Engineer: How does a helical minibinder get hold of a surface where nonpolar side chains lie among acidic and polar ones? The target is a PRD domain-containing protein from Companilactobacillus.

Target sequence: MQNKWDIPEISKIIKESKYPKGTLDILKYTLGEMHKRGIILTELQLTVLTNHLAEMVMRSRDNNPLDPVDEALFNGVSDKSLDLAKNITERIGNLAPSEPLVLSIHFENAIENN

Starting binder: MSSAELRRQLKANRRSFVKFFKRRASRRNRKSLRKLRKYFRSKTFRLFRKLTRDEDEEEEEEEEE

Predicted complex (target, then binder):
């Protein structure tokens, strides 16, 4: 498995995002934090994550907050996944409270694949 | 990877997300679950379209036909 920006689909997502530099920066940050925590994504999962991160950056910069979600649906998310998602959400900044919940599923899904 | 395989893998990823929520669902949150499923379905479709655009010079006519 390869977790690098030389994956064509990931490069395309970043280049075509509204904020390519911000998206790349947060992806690098996220990969580092994932590594510290032993969270490993497949290439497809990383591609899906990168697109989500690009959307988070856009929502933050454009002041277009994500709609609220039913928190009860997320009660089963591990502390590991949620803590990582909160860390990243705060790193981006200016994001709605629903963002760490939705993001955490990306990490929780990877844990279940292993 | 071919467009067909990409579509299959993205759908499988979406199903994995939805499976998580279905384990947590109840009668009380069925509307919320339905809304979240639609959100991920729309998002998955948009990502698929974005990623297949690099192949679009010869595949533009495949869309919705």
């Amino acid at each position: 498995m390869q977790n690098k920006w030389d994956i064509p689909e990931i490069s395309k997502i970043i280049k075509e995002s509204k904020y390519p530099k911000g998206t790349l920066d947060i992806l690098k940050y996220t990969l580092g934090e994932m590594h510290k925590r032993g969270i490993i994504l497949t290439e497809l999962q990383l591609t899906v994550l990168t697109n989500h991160l690009a959307e988070m950056v856009m929502r933050s910069r454009d002041n277009n907050p994500l709609d609220p979600v039913d928190e009860a649906l997320f009660n089963g998310v591990s502390d590991k996944s949620l803590d990582l998602a909160k860390n990243i959400t705060e790193r981006i900044g200016n994001l709605a409270p629903s963002e760490p919940l939705v993001l955490s599923i990306h990490f929780e899904n990877a844990i279940e694949n292993n | 990877m071919s467009s067909a395989e990409l579509r299959r893998q993205l759908k499988a990823n979406r199903r994995s997300f939805v499976k998580f929520f279905k384990r947590r669902a109840s009668r009380r949150n069925r509307k919320s679950l339905r809304k979240l499923r639609k959100y991920f379905r729309s998002k998955t479709f948009r990502l698929f379209r974005k990623l297949t655009r690099d192949e679009d010079e010869e595949e533009e006519e495949e869309e919705e036909e």

Analyst: It has to cover greasy groups without burying unpartnered charges. Every structure and binding outcome here is a prediction, with no experimental measurement behind it. Each design is compared with the reference, the best so far.

Engineer: Binder L6 grazes target L44, and F17 packs against target V48, I105, H106 and N109, both from helix 1. Any binding penalty from L6Y with F17N?

Analyst: Yes, a large predicted penalty, with no reliable bound pose. Asparagine probably covers that partly nonpolar patch poorly, though L6Y may contribute.

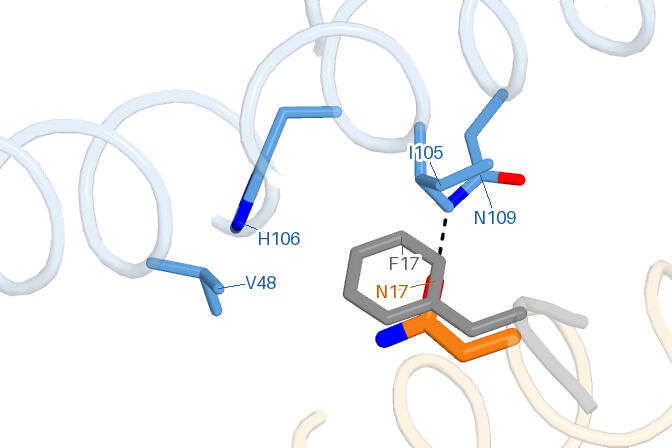
F17N beside target V48, I105, H106 and N109, with the old side chain gray, the new one orange and target residues blue. The close-ups each come from a single predicted structure, whose polar contacts are dashed; the description keeps to bonds found in a majority of the models.

Engineer: Binder R53, in a loop, brushes target K12. Would R53Y be worth keeping alongside F17S at that same patch?

Analyst: No, predicted binding declines steeply and the pose is uncertain. Both designs so far put a small polar residue at 17, which suggests a need for nonpolar bulk.

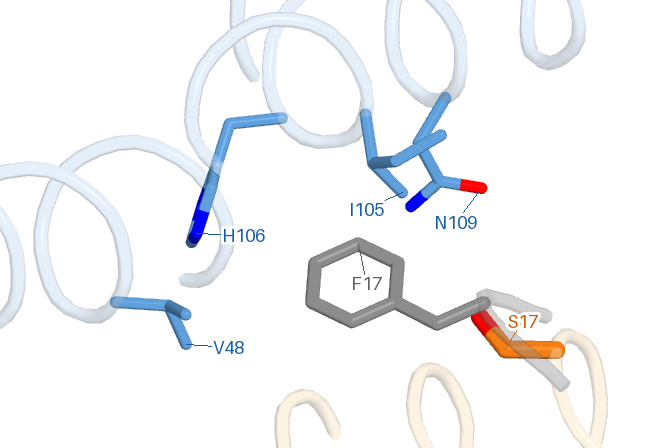
F17S overlaid on the earlier pose, with target V48, I105, H106 and N109.

Engineer: Binder Q9 rests on target L44, and L51, in helix 2, on target E9 and I13. Do Q9L and L51V damage the interface?

Analyst: Yes, predicted binding suffers badly, and no convincing pose emerges. Valine is shorter and less suited to helices than leucine, but its effect cannot be separated from Q9L.

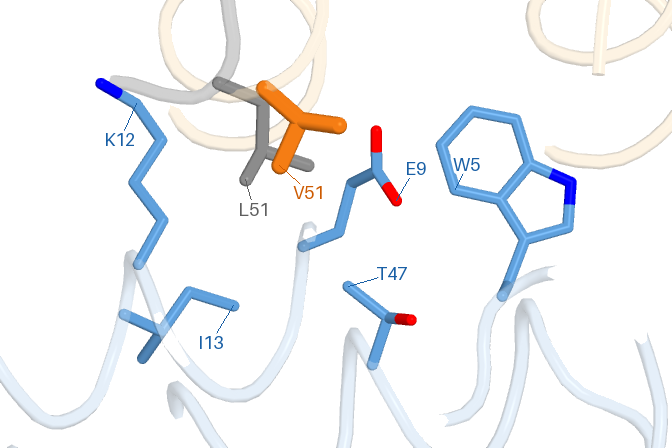
L51V near target E9, K12 and I13.

Engineer: Binder S3 has no steady target contact, while F17 still covers its patch. How do S3P and F17M change affinity?

Analyst: They raise predicted affinity, and this becomes the reference. M17 keeps target I105, H106 and N109 but loses V48, and P3 makes no steady contact. Methionine may offer nonpolar bulk with more flexibility than a ring, although neither replacement is isolated.

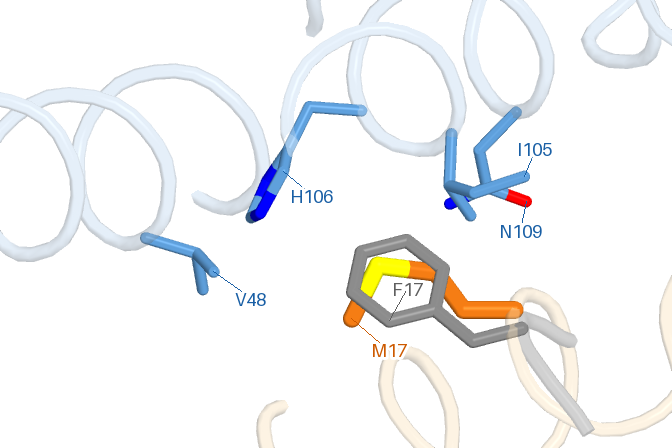
F17M with target V48, I105, H106 and N109.

Engineer: In helix 1, binder L10 packs against target L44 and S16 hydrogen-bonds to target N109. Any penalty from L10Y with S16R?

Analyst: Yes, a heavy one in the prediction, which finds no dependable pose. Both side chains grow, so crowding is plausible, and the serine's hydrogen bond may be lost.

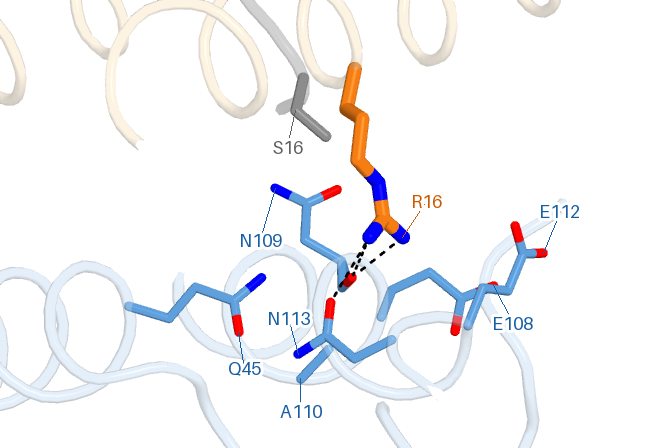
S16R near target E108, N109 and E112.

Engineer: Binder N29, in the loop after helix 1, touches target L73. Is N29Y worth adopting with L10F, next to target L44?

Analyst: No, modelled binding falls sharply and the placement is unclear. A ring at 10 again accompanies a loss, perhaps for lack of room, though the loop change could also matter.

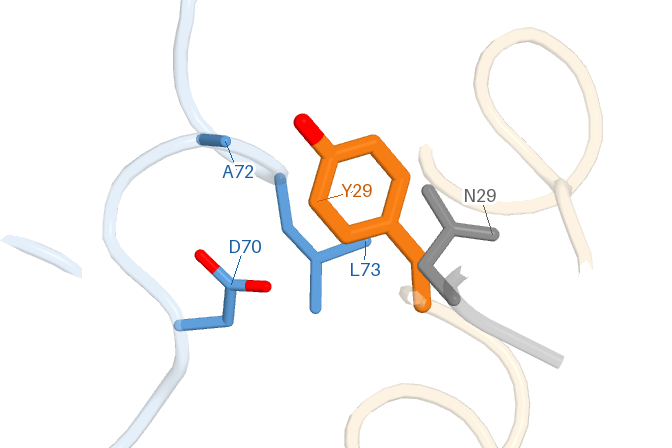
N29Y near target D70, A72 and L73.

Engineer: In helix 2, binder L47 lies against target I13, V48 and N51, and L51 against target E9 and I13. Do L47E and L51A harm the interface?

Analyst: Yes, binding is predicted to suffer greatly, with no trustworthy pose. Glutamate would bring charge onto nonpolar side chains, while alanine would cover less of target I13.

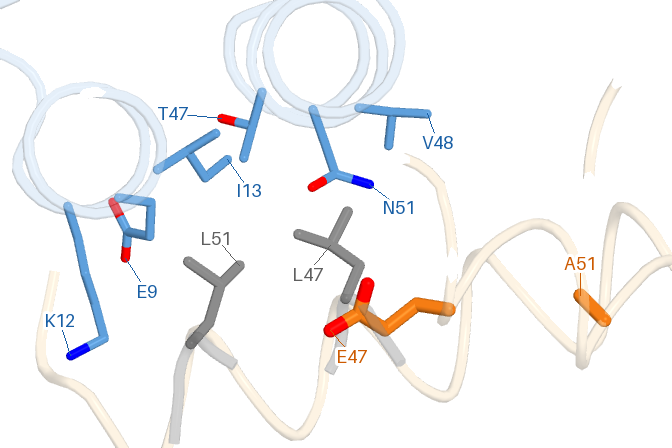
L47E and L51A overlaid on the earlier pose, with target E9, I13, V48 and N51.

Engineer: Further along helix 1, binder F21 contacts target L73, F74 and I105, and R24 touches L73. What do F21Y and R24L do to affinity?

Analyst: They lower predicted affinity considerably and leave the pose unresolved. Tyrosine's hydroxyl may be costly to bury in so greasy a spot, but R24L is also a suspect.

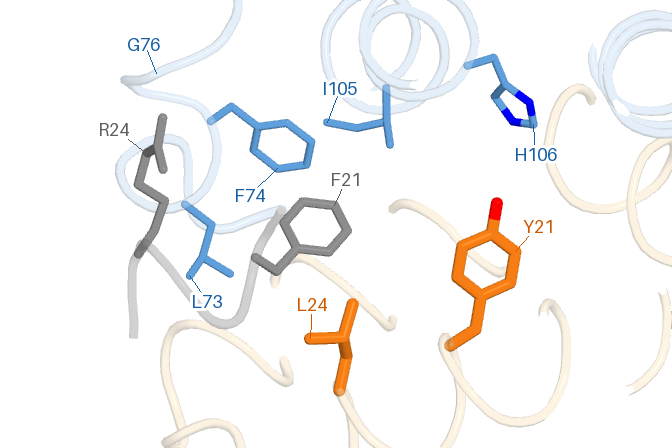
F21Y and R24L overlaid on the earlier pose, with target L73, F74 and I105.

Engineer: Binder R46, in helix 2, forms a salt bridge with target E55, and L10 still meets target L44. Any penalty from L10A with R46K?

Analyst: Yes, a large computed penalty, without a settled pose. Lysine preserves the charge, so lost packing at 10 seems likelier. Leucine may be the fitting size between alanine and the aromatics.

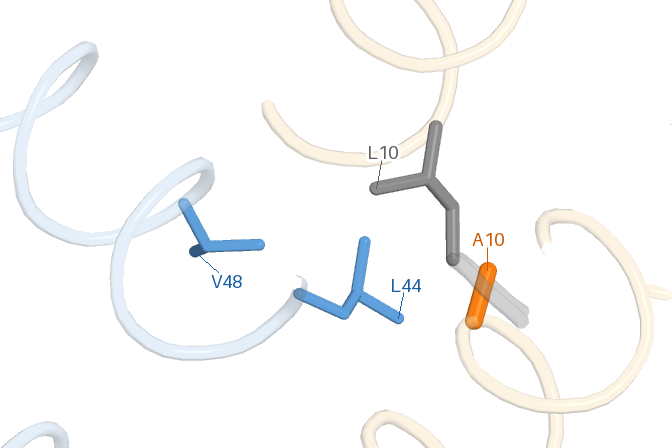
L10A with target L44 and V48.

Engineer: In helix 2, binder S32 hydrogen-bonds to target D70, while K43 bonds to target H52 and touches target E55. Would S32V with K43P be worth keeping?

Analyst: No, expected binding drops steeply, and no credible pose remains. Valine lacks serine's hydroxyl, and a mid-helix proline probably disrupts the backbone.

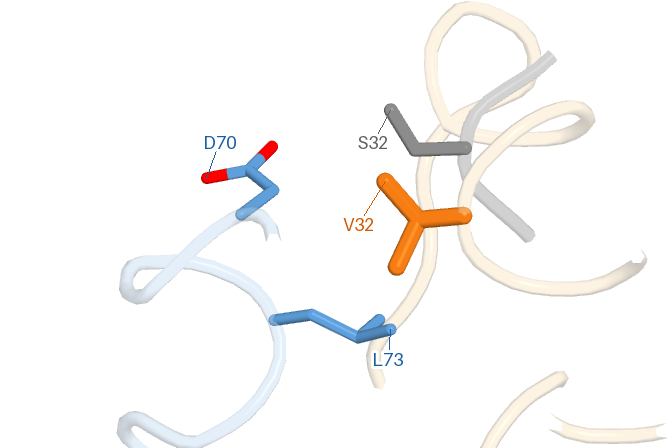
S32V with target D70 and L73.

Engineer: Binder loop residue R28 has no steady contact, and L33, in helix 2, just reaches target L73. Do R28K and L33F damage the interface?

Analyst: No, predicted binding benefits, making this the reference. F33 packs against L73, plausibly because the larger ring fills a gap, while K28 makes no steady contact. Binder K35 gains a salt bridge to target D67, and F40 gains packing on target V102. Binder F21 loses target F74 and I105, and R23 loses its bridge to target E112, so the gain may reflect a wider adjustment.

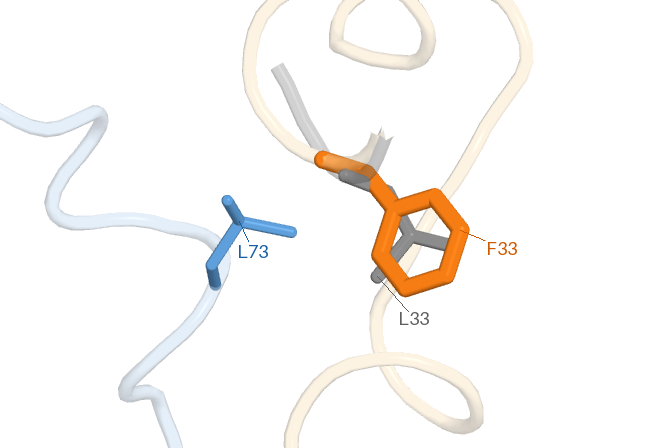
L33F beside target L73.

Engineer: Binder L36, in helix 2, packs against target F74, and R53 now pairs with target E16. How do L36H and R53A affect affinity?

Analyst: They greatly lower predicted affinity. H36 touches target V69, L73 and F74, A53 loses the salt bridge, and the preceding shifts at binder F21, R23, K35 and F40 reverse. Histidine may be too polar here, despite touching more residues.

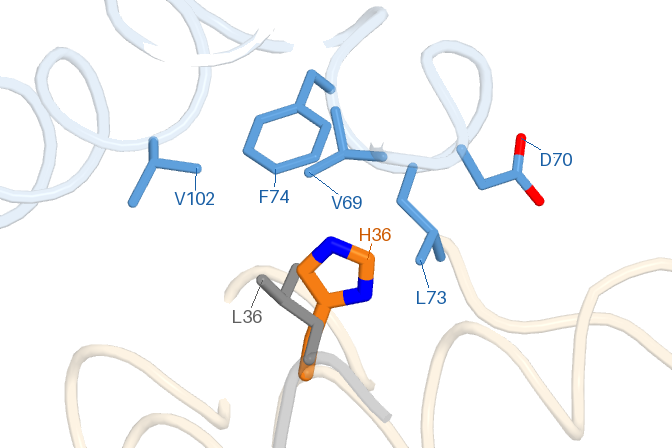
L36H among target V69, L73 and F74.

Engineer: Binder N29 now touches target D70 and L73, and Y39, in helix 2, rests on target L66. Any penalty from N29R with Y39R?

Analyst: Yes, a severe predicted penalty, with the pose in doubt. Arginine may replace the ring on L66 poorly, or the loop may favor asparagine, since N29Y also accompanied a loss.

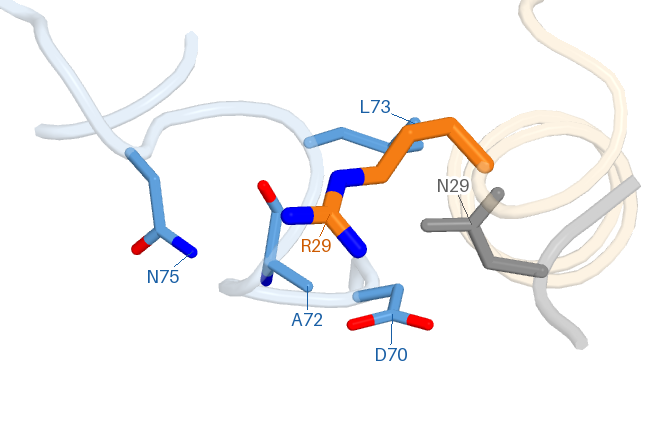
N29R overlaid on the earlier pose, with target D70, L73 and N75.

Engineer: Binder K43 bonds to target H52, and both it and R46 contact target E55. Are K43Y and R46Y worth adopting?

Analyst: Not especially; predicted binding barely changes, so the reference stays. Y43 packs against target V48, N51, H52 and E55 and hydrogen-bonds to N51 and the target backbone. Y46 makes no steady contact. The gains may offset the lost salt bridge, or neither may matter much.

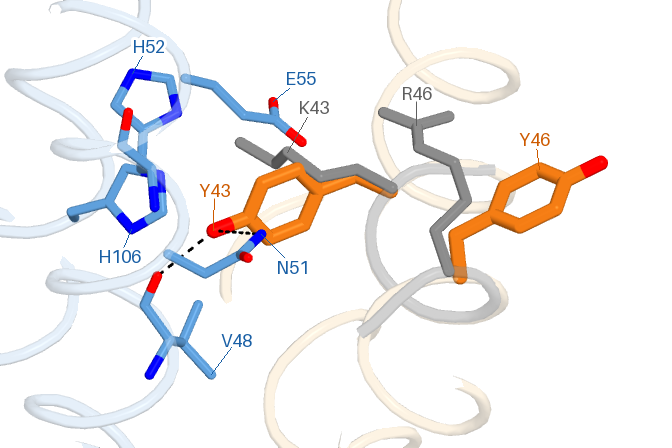
K43Y and R46Y with target V48, N51, H52 and E55.

Engineer: Binder R24 touches target L73 and bonds to the backbone of target N75. Does R24S hurt the interface when R46Y again replaces the partner of target E55?

Analyst: No, predicted binding holds, and the reference is unchanged. S24 keeps L73 but loses the hydrogen bond, Y46 again has no steady contact, and binder F40 gains target I105. The salt bridge at 46 looks dispensable.

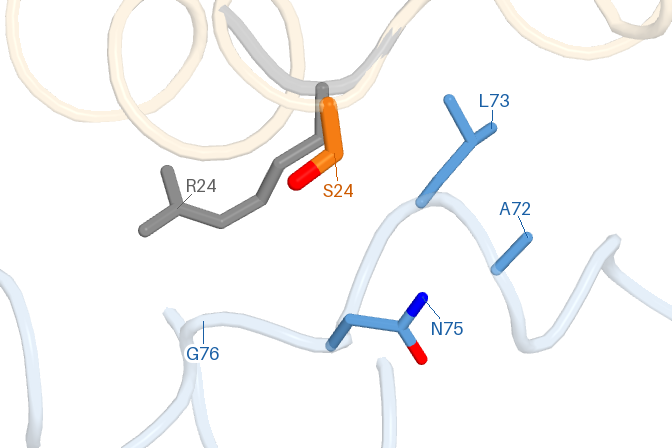
R24S near target L73, N75 and G76.

Engineer: In helix 2, binder L36 covers target F74 and F40 covers target V102. How do L36E and F40S change affinity?

Analyst: Predicted affinity falls a long way, with no clear pose. Charge at 36 and a small polar group at 40 probably undo the nonpolar packing, consistent with the L36H design.

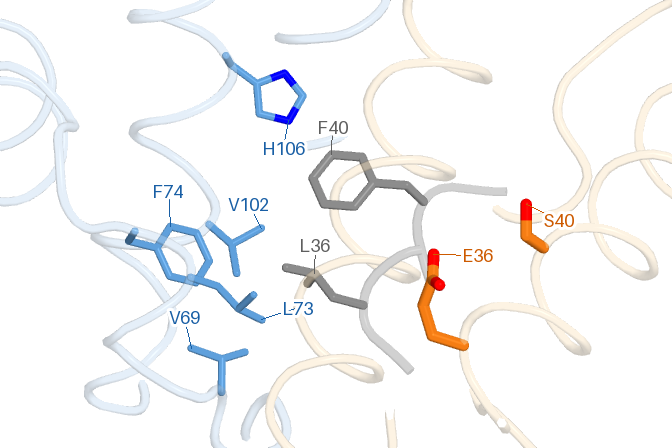
L36E and F40S overlaid on the earlier pose, with target L73, F74 and V102.

Engineer: Binder F20, in helix 1, contacts target G76, V77, I105 and E108, and R53 pairs with target E16. Any penalty from F20I with R53F?

Analyst: None; it's a predicted bonus, and this becomes the reference. I20 contacts target I105, E108 and N109, while F53 gives up the bridge and only skims target K12. Binder F21 and F40 gain target I105, and K43 loses target E55. The smaller isoleucine may let its neighbors close around I105, though R53F could contribute.

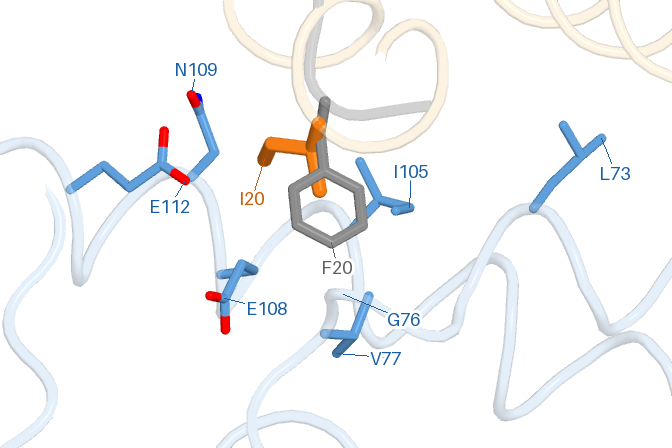
F20I with target G76, V77, I105, E108 and N109.

Engineer: Binder L10 still meets target L44, and L51 target E9 and I13. Would L10M with L51D be worth keeping?

Analyst: No, predicted binding declines. D51 has no steady contact, and M10 moves to target W5. Binder P3 and L6 also reach the target's N-terminal stretch, while Q9, M17 and Y39 lose target L44, H106 and L66, respectively. Aspartate probably suits the surface beside acidic E9 and nonpolar I13 poorly.

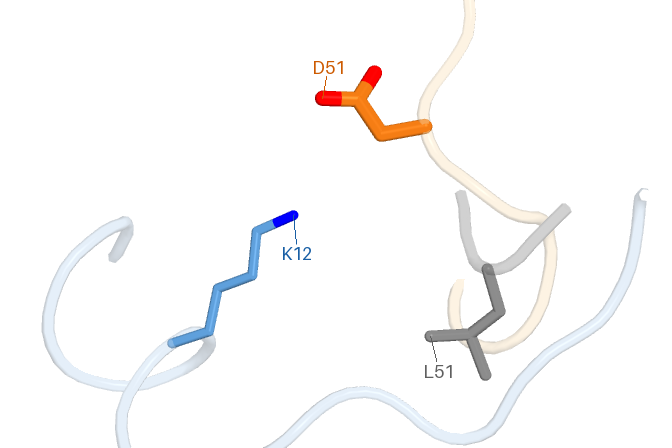
L51D near target K12, with the old binder overlaid on the new pose.

Engineer: Which design comes out best overall?

Analyst: The one carrying S3P, F17M, F20I, R28K, L33F and R53F. Its predicted binding is far better than the start's, and its modelled interface is confident.

Final binder: MSPAELRRQLKANRRSMVKIFKRRASRKNRKSFRKLRKYFRSKTFRLFRKLTFDEDEEEEEEEEE

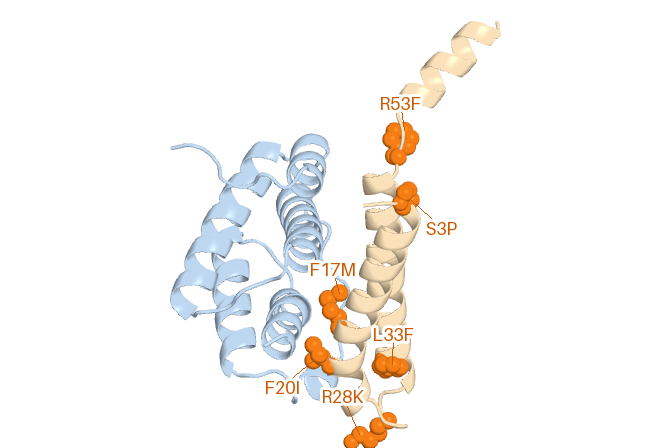
The final complex, with the target pale blue, the binder pale orange and side chains that differ from the start as orange spheres.

Engineer: What does this target want from a binder?

Analyst: The predictions favor nonpolar coverage from both interface helices, though paired replacements leave individual contributions uncertain. Binder M17, I20, F21 and F40 gather around target I105. Binder F21, F33, L36 and Y39 cover the region of target L66, L73 and F74. Leucines suit binder 10, against target L44, and 47 and 51, against target I13.

Polar contacts supplement this, including binder S16 with target N109 and K35 with target D67. Binder 24, 43 and 46 tolerate some change, and the salt bridges from 46 and 53 appear optional. The predictions argue against small polar residues at 17 or 40, polar or charged ones at 36, 47 or 51, much larger or smaller side chains at 10, and proline within helix 2.